Design review of an antibody Fv against a Nostoc STAS/SEC14 domain protein

The starting design is an antibody Fv modelled against a mostly helical face of a STAS/SEC14 domain-containing protein from Nostoc. Every structure here is computed, and every effect on binding comes from a computed assessment of the interface, with nothing measured.

Target sequence: MVNIIDNLEQSYCVIQIGEEVTEQDTQNYLARFTHLINHQERIGFAFQYLGGKPRKSKAGEKMEGEWLRVHKKELEKYCLGIAMVTSPSIESLLKRIILKGAGKRLFGCDCELFYSLDKAEEWFKTRSQSR

Starting design: VH: EVKLHQSGAELVNPGASVKISCKAPGYTTIILYIEWVKQRPGHGLEWIGEILMMSNLANYNEKFKDKATFTADTSSNTAYMQLSSLTSDDSAVYYCAKYNYSYWGQGTTVTVSS VL: DIELTQSPSSMYASLGERVTITCKASQDVKRRVNWFQQKPGKSPKTLIYHADDLNDGVPSRFSGSGSGQDYSLIISSLEFEDMGIYYCLQRGRYSFTFGGGTKLELK

Predicted starting complex, target first:
């Protein structure tokens, strides 16, 4: 399950990710991301994990990887940042990703861990004002 | 190095329809917009619209929304543009291009006979 | 809808001359501007994207600049093979717009 909540007046979008992510879920949210990064002035993305590590198909994971490679320059120029909003069941995994620097290397933009959506929103507000 | 290959030239009657193809090998094409562009002699370039192949999400220039229809076949990495109700104003070279216009197809000449 | 005013519409220039072509948008397009070259009977070729990013394989004598509403394509030293028509494109809004073109001819 993937649910998308737009907060475009506040320059960010929330992606709520459950424990089961179908290939169709992946296609839907990547299509939304493609639209947002190509047509919005500037936009932040908050991944809100509702449970543990999402179970995804290999085809879905490949699609995500290729999407990131293709859009890396657009993310560098137009993305305010990637916020990973953790839950207790996924926190250790997300910390390892952030500490390894893999987020910045993969997304081409800053990537940070947050314990609440409110803190992620504050982070996007600060970044939007610096431009 | 993804090359875009378009279908060949078309000679068609007024009122008919034509369907132009744009094939781009490689998985990355289906996760990008394919742009469609019209060029009439002496009239420069006009944006017709775009399609995101993976979702069939299309955005149309308002001028062309009743003229052009975009579709895609992800299994063949091919995007299509159908032009309907052809008139002499539709005689042009039509291009497809990748998102950000880094690569262009070779063009497809459509000639609407008298 | 965003209008692009490209200037000049045509020009003559000598080999080795510095050439500047301008593109003015009716609104801020956030550096989402591309530049193309088209030779007779050929498809357009991308020179510049994102206002100043040189496309792979494009000679370094080409450069782009600009922000907001004002953008330029610069050829630092004109070569014979640079003759053709040049176009700008804005992608800062949903409905994309091409400039009217600049025909560049040898003096």
């Amino acid at each position: 399950m993937v649910n998308i909540i737009d907060n475009l007046e506040q320059s960010y979008c929330v992606i709520q990710i459950g424990e089961e992510v179908t290939e169709q879920d992946t296609q839907n949210y990547l299509a939304r991301f493609t639209h947002l990064i190509n047509h919005q002035e500037r936009i932040g993305f908050a991944f809100q994990y509702l449970g543990g590590k999402p179970r995804k198909s290999k085809a879905g994971e490949k699609m995500e990887g290729e999407w990131l490679r293709v859009h890396k320059k657009e993310l560098e120029k137009y993305c305010l940042g990637i916020a990973m909003v953790t839950s207790p069941s996924i926190e250790s995994l997300l910390k390892r990703i952030i500490l390894k620097g893999a987020g910045k290397r993969l997304f081409g933009c800053d990537c940070e861990l947050f314990y609440s959506l409110d803190k992620a929103e504050e982070w996007f507000k600060t970044r939007s004002q610096s431009r | 190095e993804v090359k875009l290959h378009q279908s060949g030239a078309e000679l068609v009657n007024p009122g008919a329809s034509v369907k132009i193809s744009c094939k781009a090998p490689g998985y990355t094409t289906i996760i990008l917009y394919i742009e469609w562009v019209k060029q009439r002699p002496g009239h420069g370039l006009e944006w017709i619209g775009e399609i995101l192949m993976m979702s069939n999400l299309a955005n149309y220039n308002e001028k062309f929304k009743d003229k052009a229809t975009f579709t895609a076949d992800t299994s063949s990495n091919t995007a299509y543009m159908q032009l309907s109700s052809l008139t002499s104003d539709d005689s042009a070279v039509y291009y497809c291009a990748k998102y950000n216009y880094s690569y262009w197809g070779q063009g497809t000449t459509v000639t609407v006979s008298s | 809808d965003i209008e692009l005013t490209q200037s000049p519409s045509s020009m003559y220039a000598s080999l080795g001359e510095r050439v500047t072509i301008t593109c003015k948008a009716s609104q801020d397009v956030k550096r989402r501007v591309n530049w193309f070259q088209q030779k007779p009977g050929k498809s357009p070729k991308t020179l510049i994207y994102h206002a100043d990013d040189l496309n792979d394989g494009v000679p370094s004598r080409f450069s782009g600049s600009g922000s907001g509403q004002d953008y330029s394509l610069i050829i630092s030293s004109l070569e014979f093979e640079d003759m053709g028509i040049y176009y700008c494109l804005q992608r800062g809004r949903y409905s994309f717009t091409f400039g009217g073109g600049t025909k560049l001819e040898l003096k």

Numbering is sequential along each chain and follows no antibody scheme. Binder residues are marked heavy-chain or light-chain, and unmarked residues belong to the target.

The site spans two stretches of the target, Q27 to E41 and A59 to Y78. Heavy-chain Y27, T28, I31 and L32 of CDR-H1 cover the patch formed by E66, W67, V70 and H71, while heavy-chain Y33, L52 and M54 lie along the helix bearing Q27, L30, A31 and T34. Heavy-chain E50 hydrogen-bonds to H39, and heavy-chain Y99 to N38 and E74. The rest of the interface is more charged. Light-chain R32 hydrogen-bonds to the backbone of I37, N38 and Q40, light-chain K30 pairs with E41, and light-chain Y49, H50 and D53 meet the region of K73, K77 and Y78. This is the first working design.

Round 1 combines heavy-chain N59W with light-chain H50I/Y94T and is predicted to impair binding severely. In the working design, light-chain H50 of CDR-L2 rests against K77 and Y78, while heavy-chain N59 and light-chain Y94 only graze the area around H39. The variant has no reliable pose, so its contacts are unknown. Trading rings for branched side chains while adding a bulky tryptophan may spoil the fit.

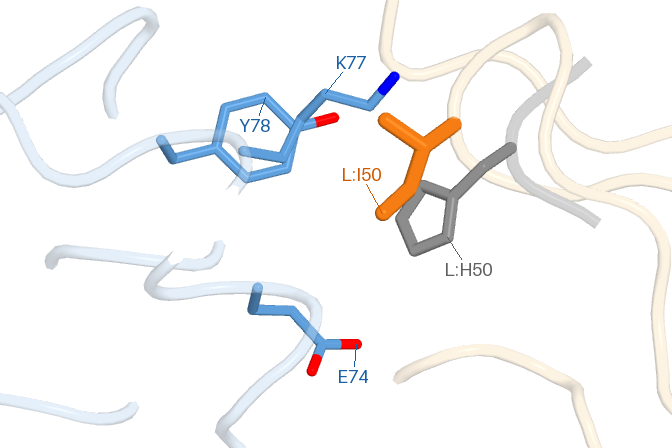
Light-chain H50I beside E74, K77 and Y78, with the old side chain in gray, the new one in orange and target residues in blue. Each close-up shows one of several predicted models, with close polar atoms joined by dashes; the text counts only contacts that most of the models share.

In round 2, heavy-chain E50P and light-chain D53N/Y94F bring a large predicted loss of binding, and the complex cannot be placed with confidence. Proline cannot supply the hydrogen bond from heavy-chain E50 to H39 and may distort CDR-H2. Asparagine lacks the charge that pairs light-chain D53 with K77, and light-chain Y94 gives up its hydroxyl. Any of these could contribute.

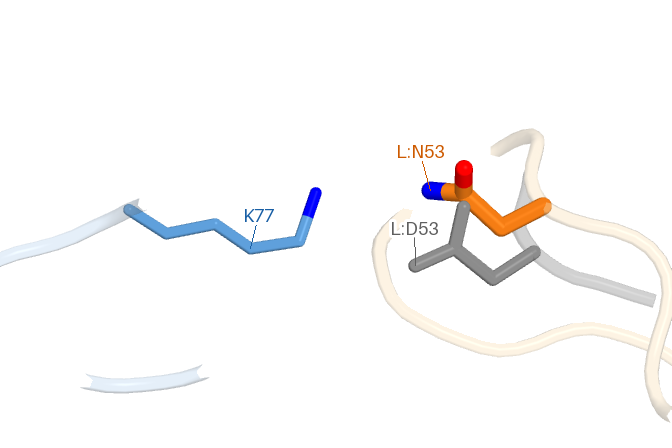
Light-chain D53N near K77, with the variant laid onto the earlier design's pose.

Round 3 tries heavy-chain E50Y/N59Q with light-chain H50Q, and predicted binding is much weaker. No dependable pose emerges. Plausibly, tyrosine is too large to reproduce the bond from heavy-chain E50 to H39, and flexible glutamine is a poor substitute for the light-chain H50 ring against K77 and Y78.

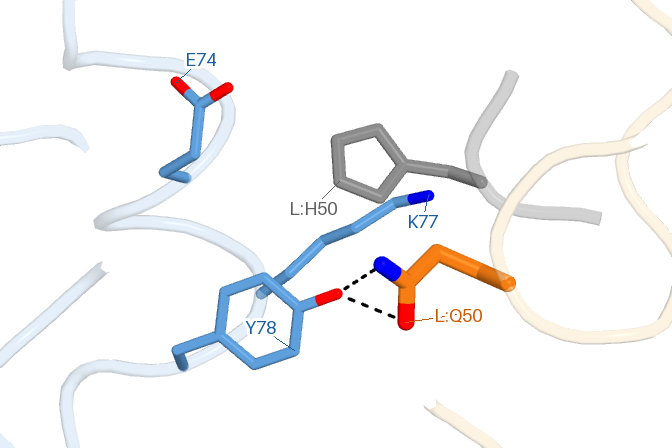
Light-chain H50Q with E74, K77 and Y78.

Heavy-chain L52G/Y99N and light-chain R91A, in round 4, are predicted to impair binding. Beforehand, heavy-chain L52 covers A31 and T34, heavy-chain Y99 of CDR-H3 lies against and bonds to N38 and E74, and light-chain R91 brushes N38. Each replacement shrinks a side chain, which could hollow out the interface, but the new pose is too uncertain to confirm this.

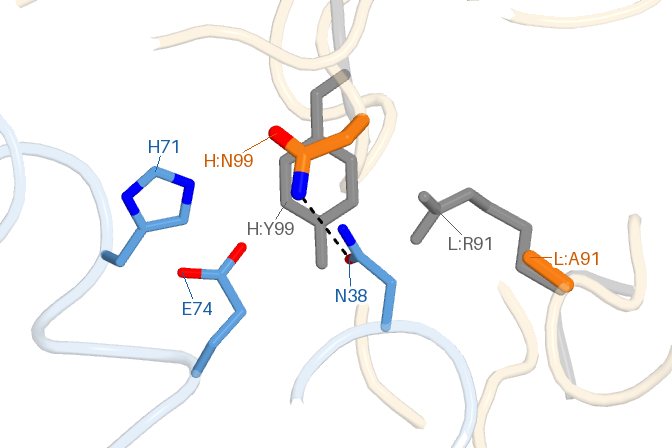
Heavy-chain Y99N and light-chain R91A near N38, H71 and E74.

Round 5 makes heavy-chain L32P/S55N and light-chain Y49N, and modelled binding drops sharply, with no trustworthy pose. Proline may bend CDR-H1 where heavy-chain L32 meets V70 and H71. Asparagine may be too short to keep the bond from the framework residue light-chain Y49 to K73. Heavy-chain S55 has only a faint contact with A31 to lose. The starting sequence remains the working design.

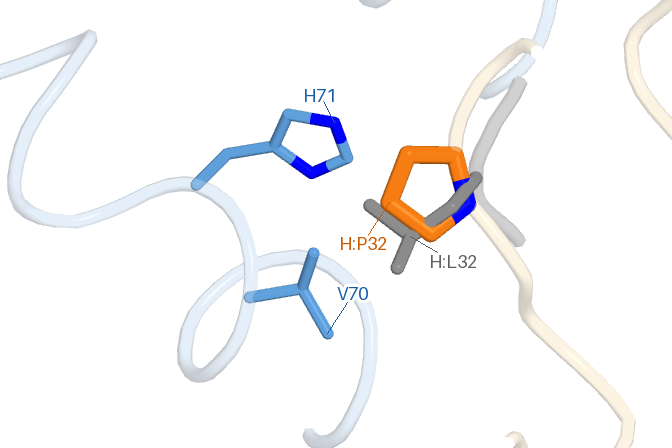
Heavy-chain L32P next to V70 and H71.

Round 6 introduces light-chain R31E/G92Y/Y94K and is predicted to improve binding. Light-chain R31 of CDR-L1 hardly reaches Y78, whereas the glutamate forms a salt bridge with K77 and bonds to Y78 through its own backbone. An acid should suit a neighbouring lysine better than arginine does. In CDR-L3, light-chain Y92 lies against E41 and hydrogen-bonds to it, where glycine has no lasting contact.

Light-chain K94 loses the tyrosine's glancing contacts with H35 and H39. Elsewhere, light-chain H50 gains contact with K73 and E74, while the salt bridges from light-chain K30 and D53 disappear. The new glutamate and tyrosine offer a reasonable explanation for the gain, though neither is tested alone. All three replacements enter the working design.

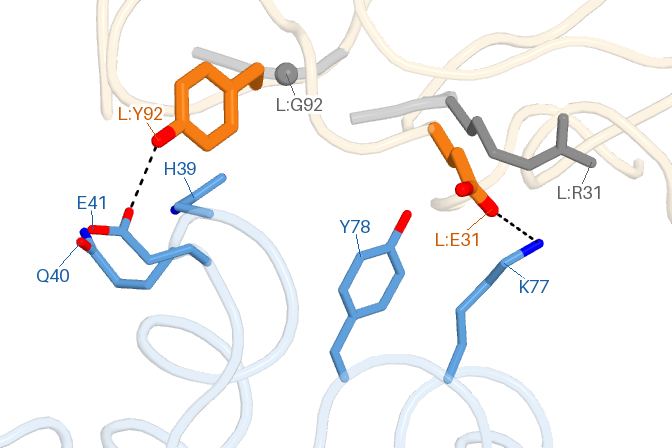
Light-chain R31E/G92Y with H39, Q40, E41, K77 and Y78.

With heavy-chain I31N/L52M and light-chain D52E, round 7 is predicted to impair binding greatly. Heavy-chain I31 sits against E66, W67 and V70, but asparagine leaves that patch and only bonds to T34 through its backbone. Heavy-chain Y27 also loses K62 and E66. The salt bridge that light-chain D52 makes with K77 in the working design fades to a marginal contact with the longer glutamate. Heavy-chain M52 keeps leucine's contacts with A31 and T34, so the visible losses lie elsewhere.

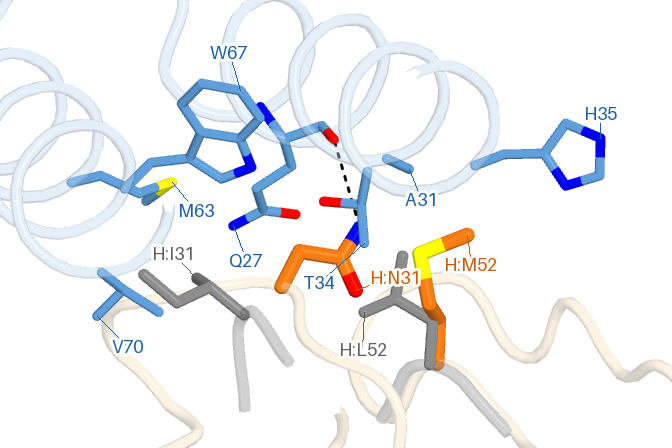
Heavy-chain I31N/L52M among Q27, A31, T34, H35, M63, W67 and V70.

Round 8, heavy-chain Y27T/L52F, gives far poorer predicted binding and no settled pose. Threonine probably cannot span K62 and E66 as heavy-chain Y27 does, and a rigid phenyl ring may crowd the helix surface at A31 and T34.

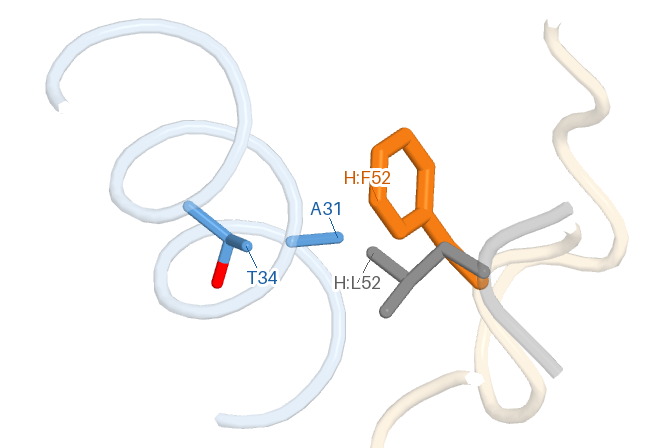
Heavy-chain L52F facing A31 and T34.

Light-chain R32K/R93K, in round 9, is predicted to impair binding. Light-chain R32 bonds to the backbone of I37, N38 and Q40 and forms a salt bridge with E74. Lysine keeps only the Q40 bond and a contact with Y78. At light-chain 93, the salt bridge to E41 and the backbone bond with H39 both vanish. Since charge is unchanged, the likely difference is arginine's broad guanidinium group, which can donate hydrogen bonds in several directions at the end of a helix.

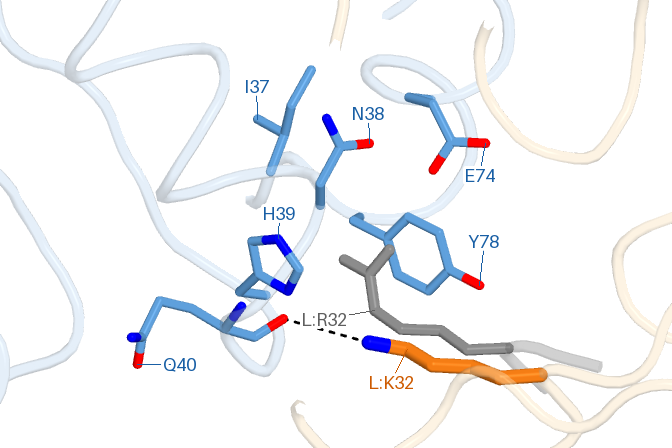
Light-chain R32K with I37, N38, H39, Q40, E74 and Y78.

Round 10 pairs heavy-chain L32F/S55L with light-chain R91K and leaves predicted binding about level. Heavy-chain F32 merely skims T34 and H71, giving up leucine's close fit against V70 and H71, and neighbouring CDR-H1 contacts shift. Meanwhile, heavy-chain L55 settles against Q27 and A31, and light-chain K91 bonds to the backbone of N38, where their predecessors make only slight contact. Gains and losses may cancel. None of these replacements is kept.

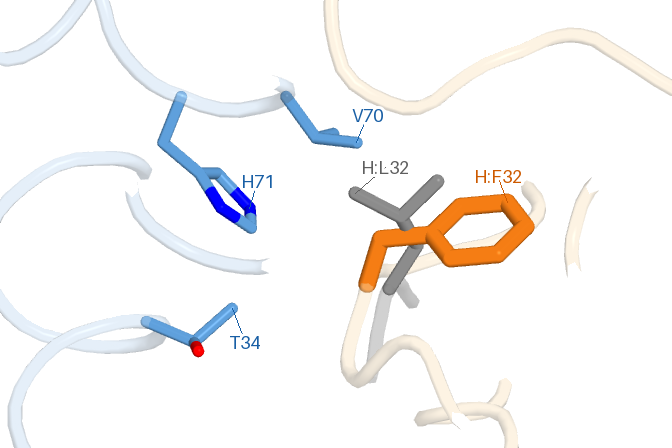
Heavy-chain L32F near T34, V70 and H71.

In round 11, light-chain R32D/Y92D causes a steep fall in predicted binding. The pose is unresolved, but the chemistry suggests a reason. Aspartate cannot donate the hydrogen bonds that light-chain R32 gives to the target backbone, and the replacements put negative charges near E74 and E41, where repulsion is expected.

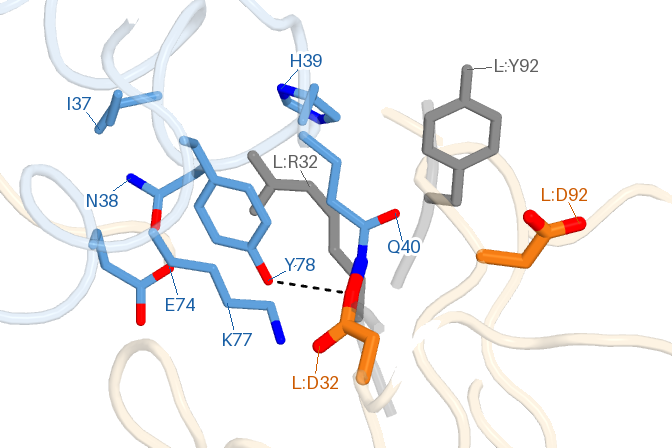
Light-chain R32D/Y92D with I37 to Q40, E74, K77 and Y78.

Round 12 brings heavy-chain I31G together with light-chain K30H/Y92S, and binding is predicted to weaken. Glycine has no side chain to fill the space by E66, W67 and V70, although heavy-chain I30 picks up M63 and W67. Light-chain H30 stays against E41 and adds a hydrogen bond, but light-chain S92 loses the tyrosine's hold on that residue. The new contacts apparently do not make up for the missing bulk.

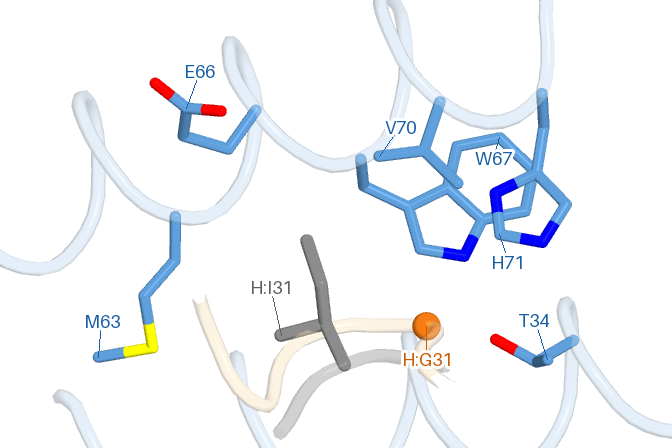
Heavy-chain I31G among T34, M63, E66, W67, V70 and H71.

Heavy-chain I31V/S55G/N59T, in round 13, is predicted to impair binding heavily, and no credible pose results. Valine is just one carbon smaller than the isoleucine lying on E66, W67 and V70, and heavy-chain S55 and N59 scarcely meet the target. The contacts do not explain a loss this large.

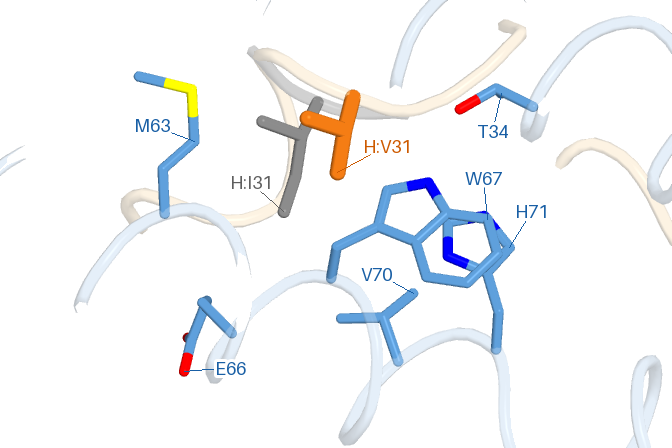
Heavy-chain I31V with T34, M63, E66, W67, V70 and H71.

Round 14 applies heavy-chain L52M and light-chain K94Y to the working design from round 6, and predicted binding improves. Methionine keeps A31 and T34 and extends to H35. Where lysine has no stable contact, the restored light-chain Y94 lies against H35 and H39 and hydrogen-bonds to H35 and Q40. CDR-H1 also shifts, with heavy-chain I31 leaving E66 and reaching L30 and A31. Better coverage of H35 may underlie the gain, but the replacements cannot be separated, and the same methionine is part of the much weaker predicted binder of round 7. Both are carried forward.

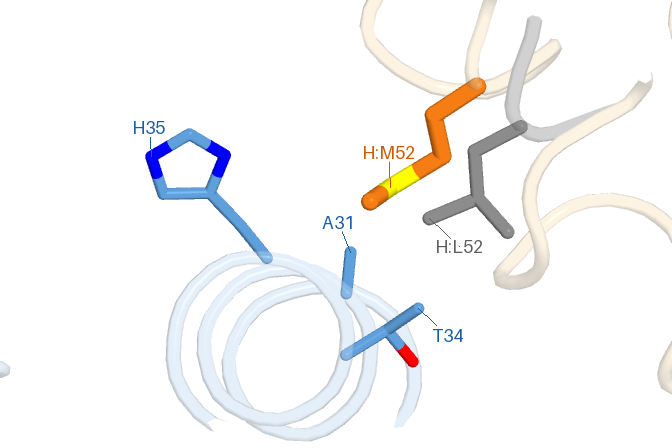
Heavy-chain L52M beside A31, T34 and H35.

Round 15 makes heavy-chain I31L/M52L/S55D and is predicted to improve binding. In the working design, heavy-chain I31 contacts Q27, L30, A31, M63 and W67. Leucine instead occupies the E66, W67 and V70 patch and bonds to H71 through its backbone, while heavy-chain Y27 regains E66 and heavy-chain T28 and L32 regain V70. Heavy-chain L52 holds the same residues as methionine. Heavy-chain D55, replacing a serine with no lasting contact, rests against A31 and H35 and hydrogen-bonds to the histidine, a natural partner for a carboxylate.

Heavy-chain L57 and light-chain Y94 lose their packing against H35, but the reseated CDR-H1 and the new polar contact may together outweigh this. All three replacements join the working design.

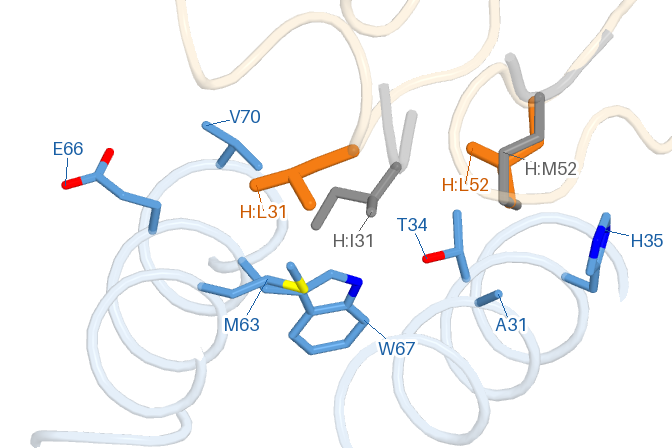
Heavy-chain I31L/M52L with A31, T34, H35, M63, E66, W67 and V70, the old binder laid onto the new pose.

Round 16 tests heavy-chain L32G/L52A, and the predicted loss of binding is large. Glycine gives up the contact of heavy-chain L32 with V70, which heavy-chain L31 also loses. Alanine only grazes H35, where heavy-chain L52 covers A31, T34 and H35. Removing nonpolar bulk from both helical patches at once probably loosens the fit, and the working design is unchanged.

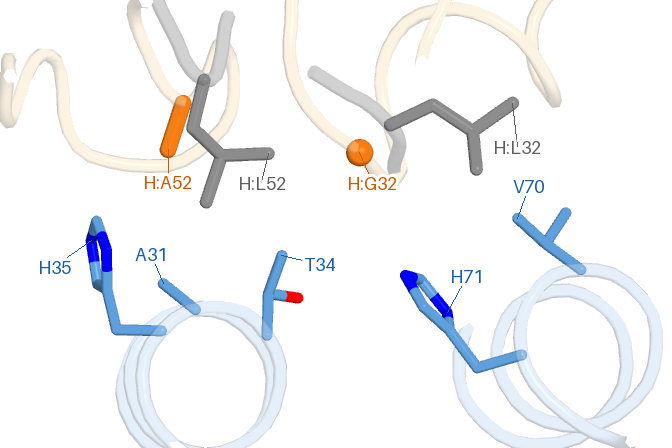
Heavy-chain L32G/L52A near A31, T34, H35, V70 and H71.

The best design overall is the one from round 15. It has a confidently modelled interface and is predicted to bind far better than the start, from which it differs by heavy-chain I31L/S55D and light-chain R31E/G92Y. Heavy-chain L52 and light-chain Y94 have both returned to their starting identities.

Final design: VH: EVKLHQSGAELVNPGASVKISCKAPGYTTILLYIEWVKQRPGHGLEWIGEILMMDNLANYNEKFKDKATFTADTSSNTAYMQLSSLTSDDSAVYYCAKYNYSYWGQGTTVTVSS VL: DIELTQSPSSMYASLGERVTITCKASQDVKERVNWFQQKPGKSPKTLIYHADDLNDGVPSRFSGSGSGQDYSLIISSLEFEDMGIYYCLQRYRYSFTFGGGTKLELK

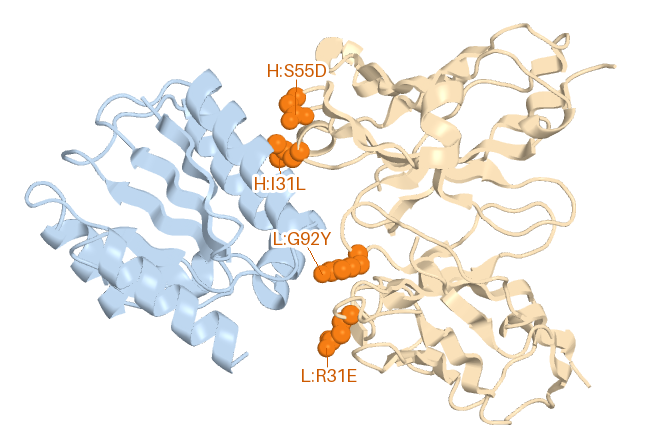
The whole final complex, with the target in pale blue, the binder in pale orange and the side chains that differ from the start as orange spheres.

Against this target, the predictions favor medium-sized nonpolar side chains on the helical patches. That means leucine at heavy-chain 31 and 32 around W67 and V70, and leucine or methionine at heavy-chain 52 over A31, T34 and H35, with heavy-chain Y27 covering K62 to E66. The exposed histidines are met by acids and aromatic rings: heavy-chain D55 bonds to H35, heavy-chain E50 bonds to H39, and heavy-chain Y33 and light-chain Y94 lie alongside. On the charged side, the predictions favor arginine at light-chain 32 for the backbone around N38 and for E74, glutamate at light-chain 31 opposite K77, tyrosine at light-chain 92 against E41, and histidine at light-chain 50 by K73, E74 and K77.

The predictions disfavor variants that shrink heavy-chain 31, 32 or 52, put proline at heavy-chain 32 or 50, place acids at light-chain 32 and 92, or exchange the arginines at light-chain 32 and 93 for lysine. Because every round changes several residues at once, each of these preferences is inferred from combinations of replacements.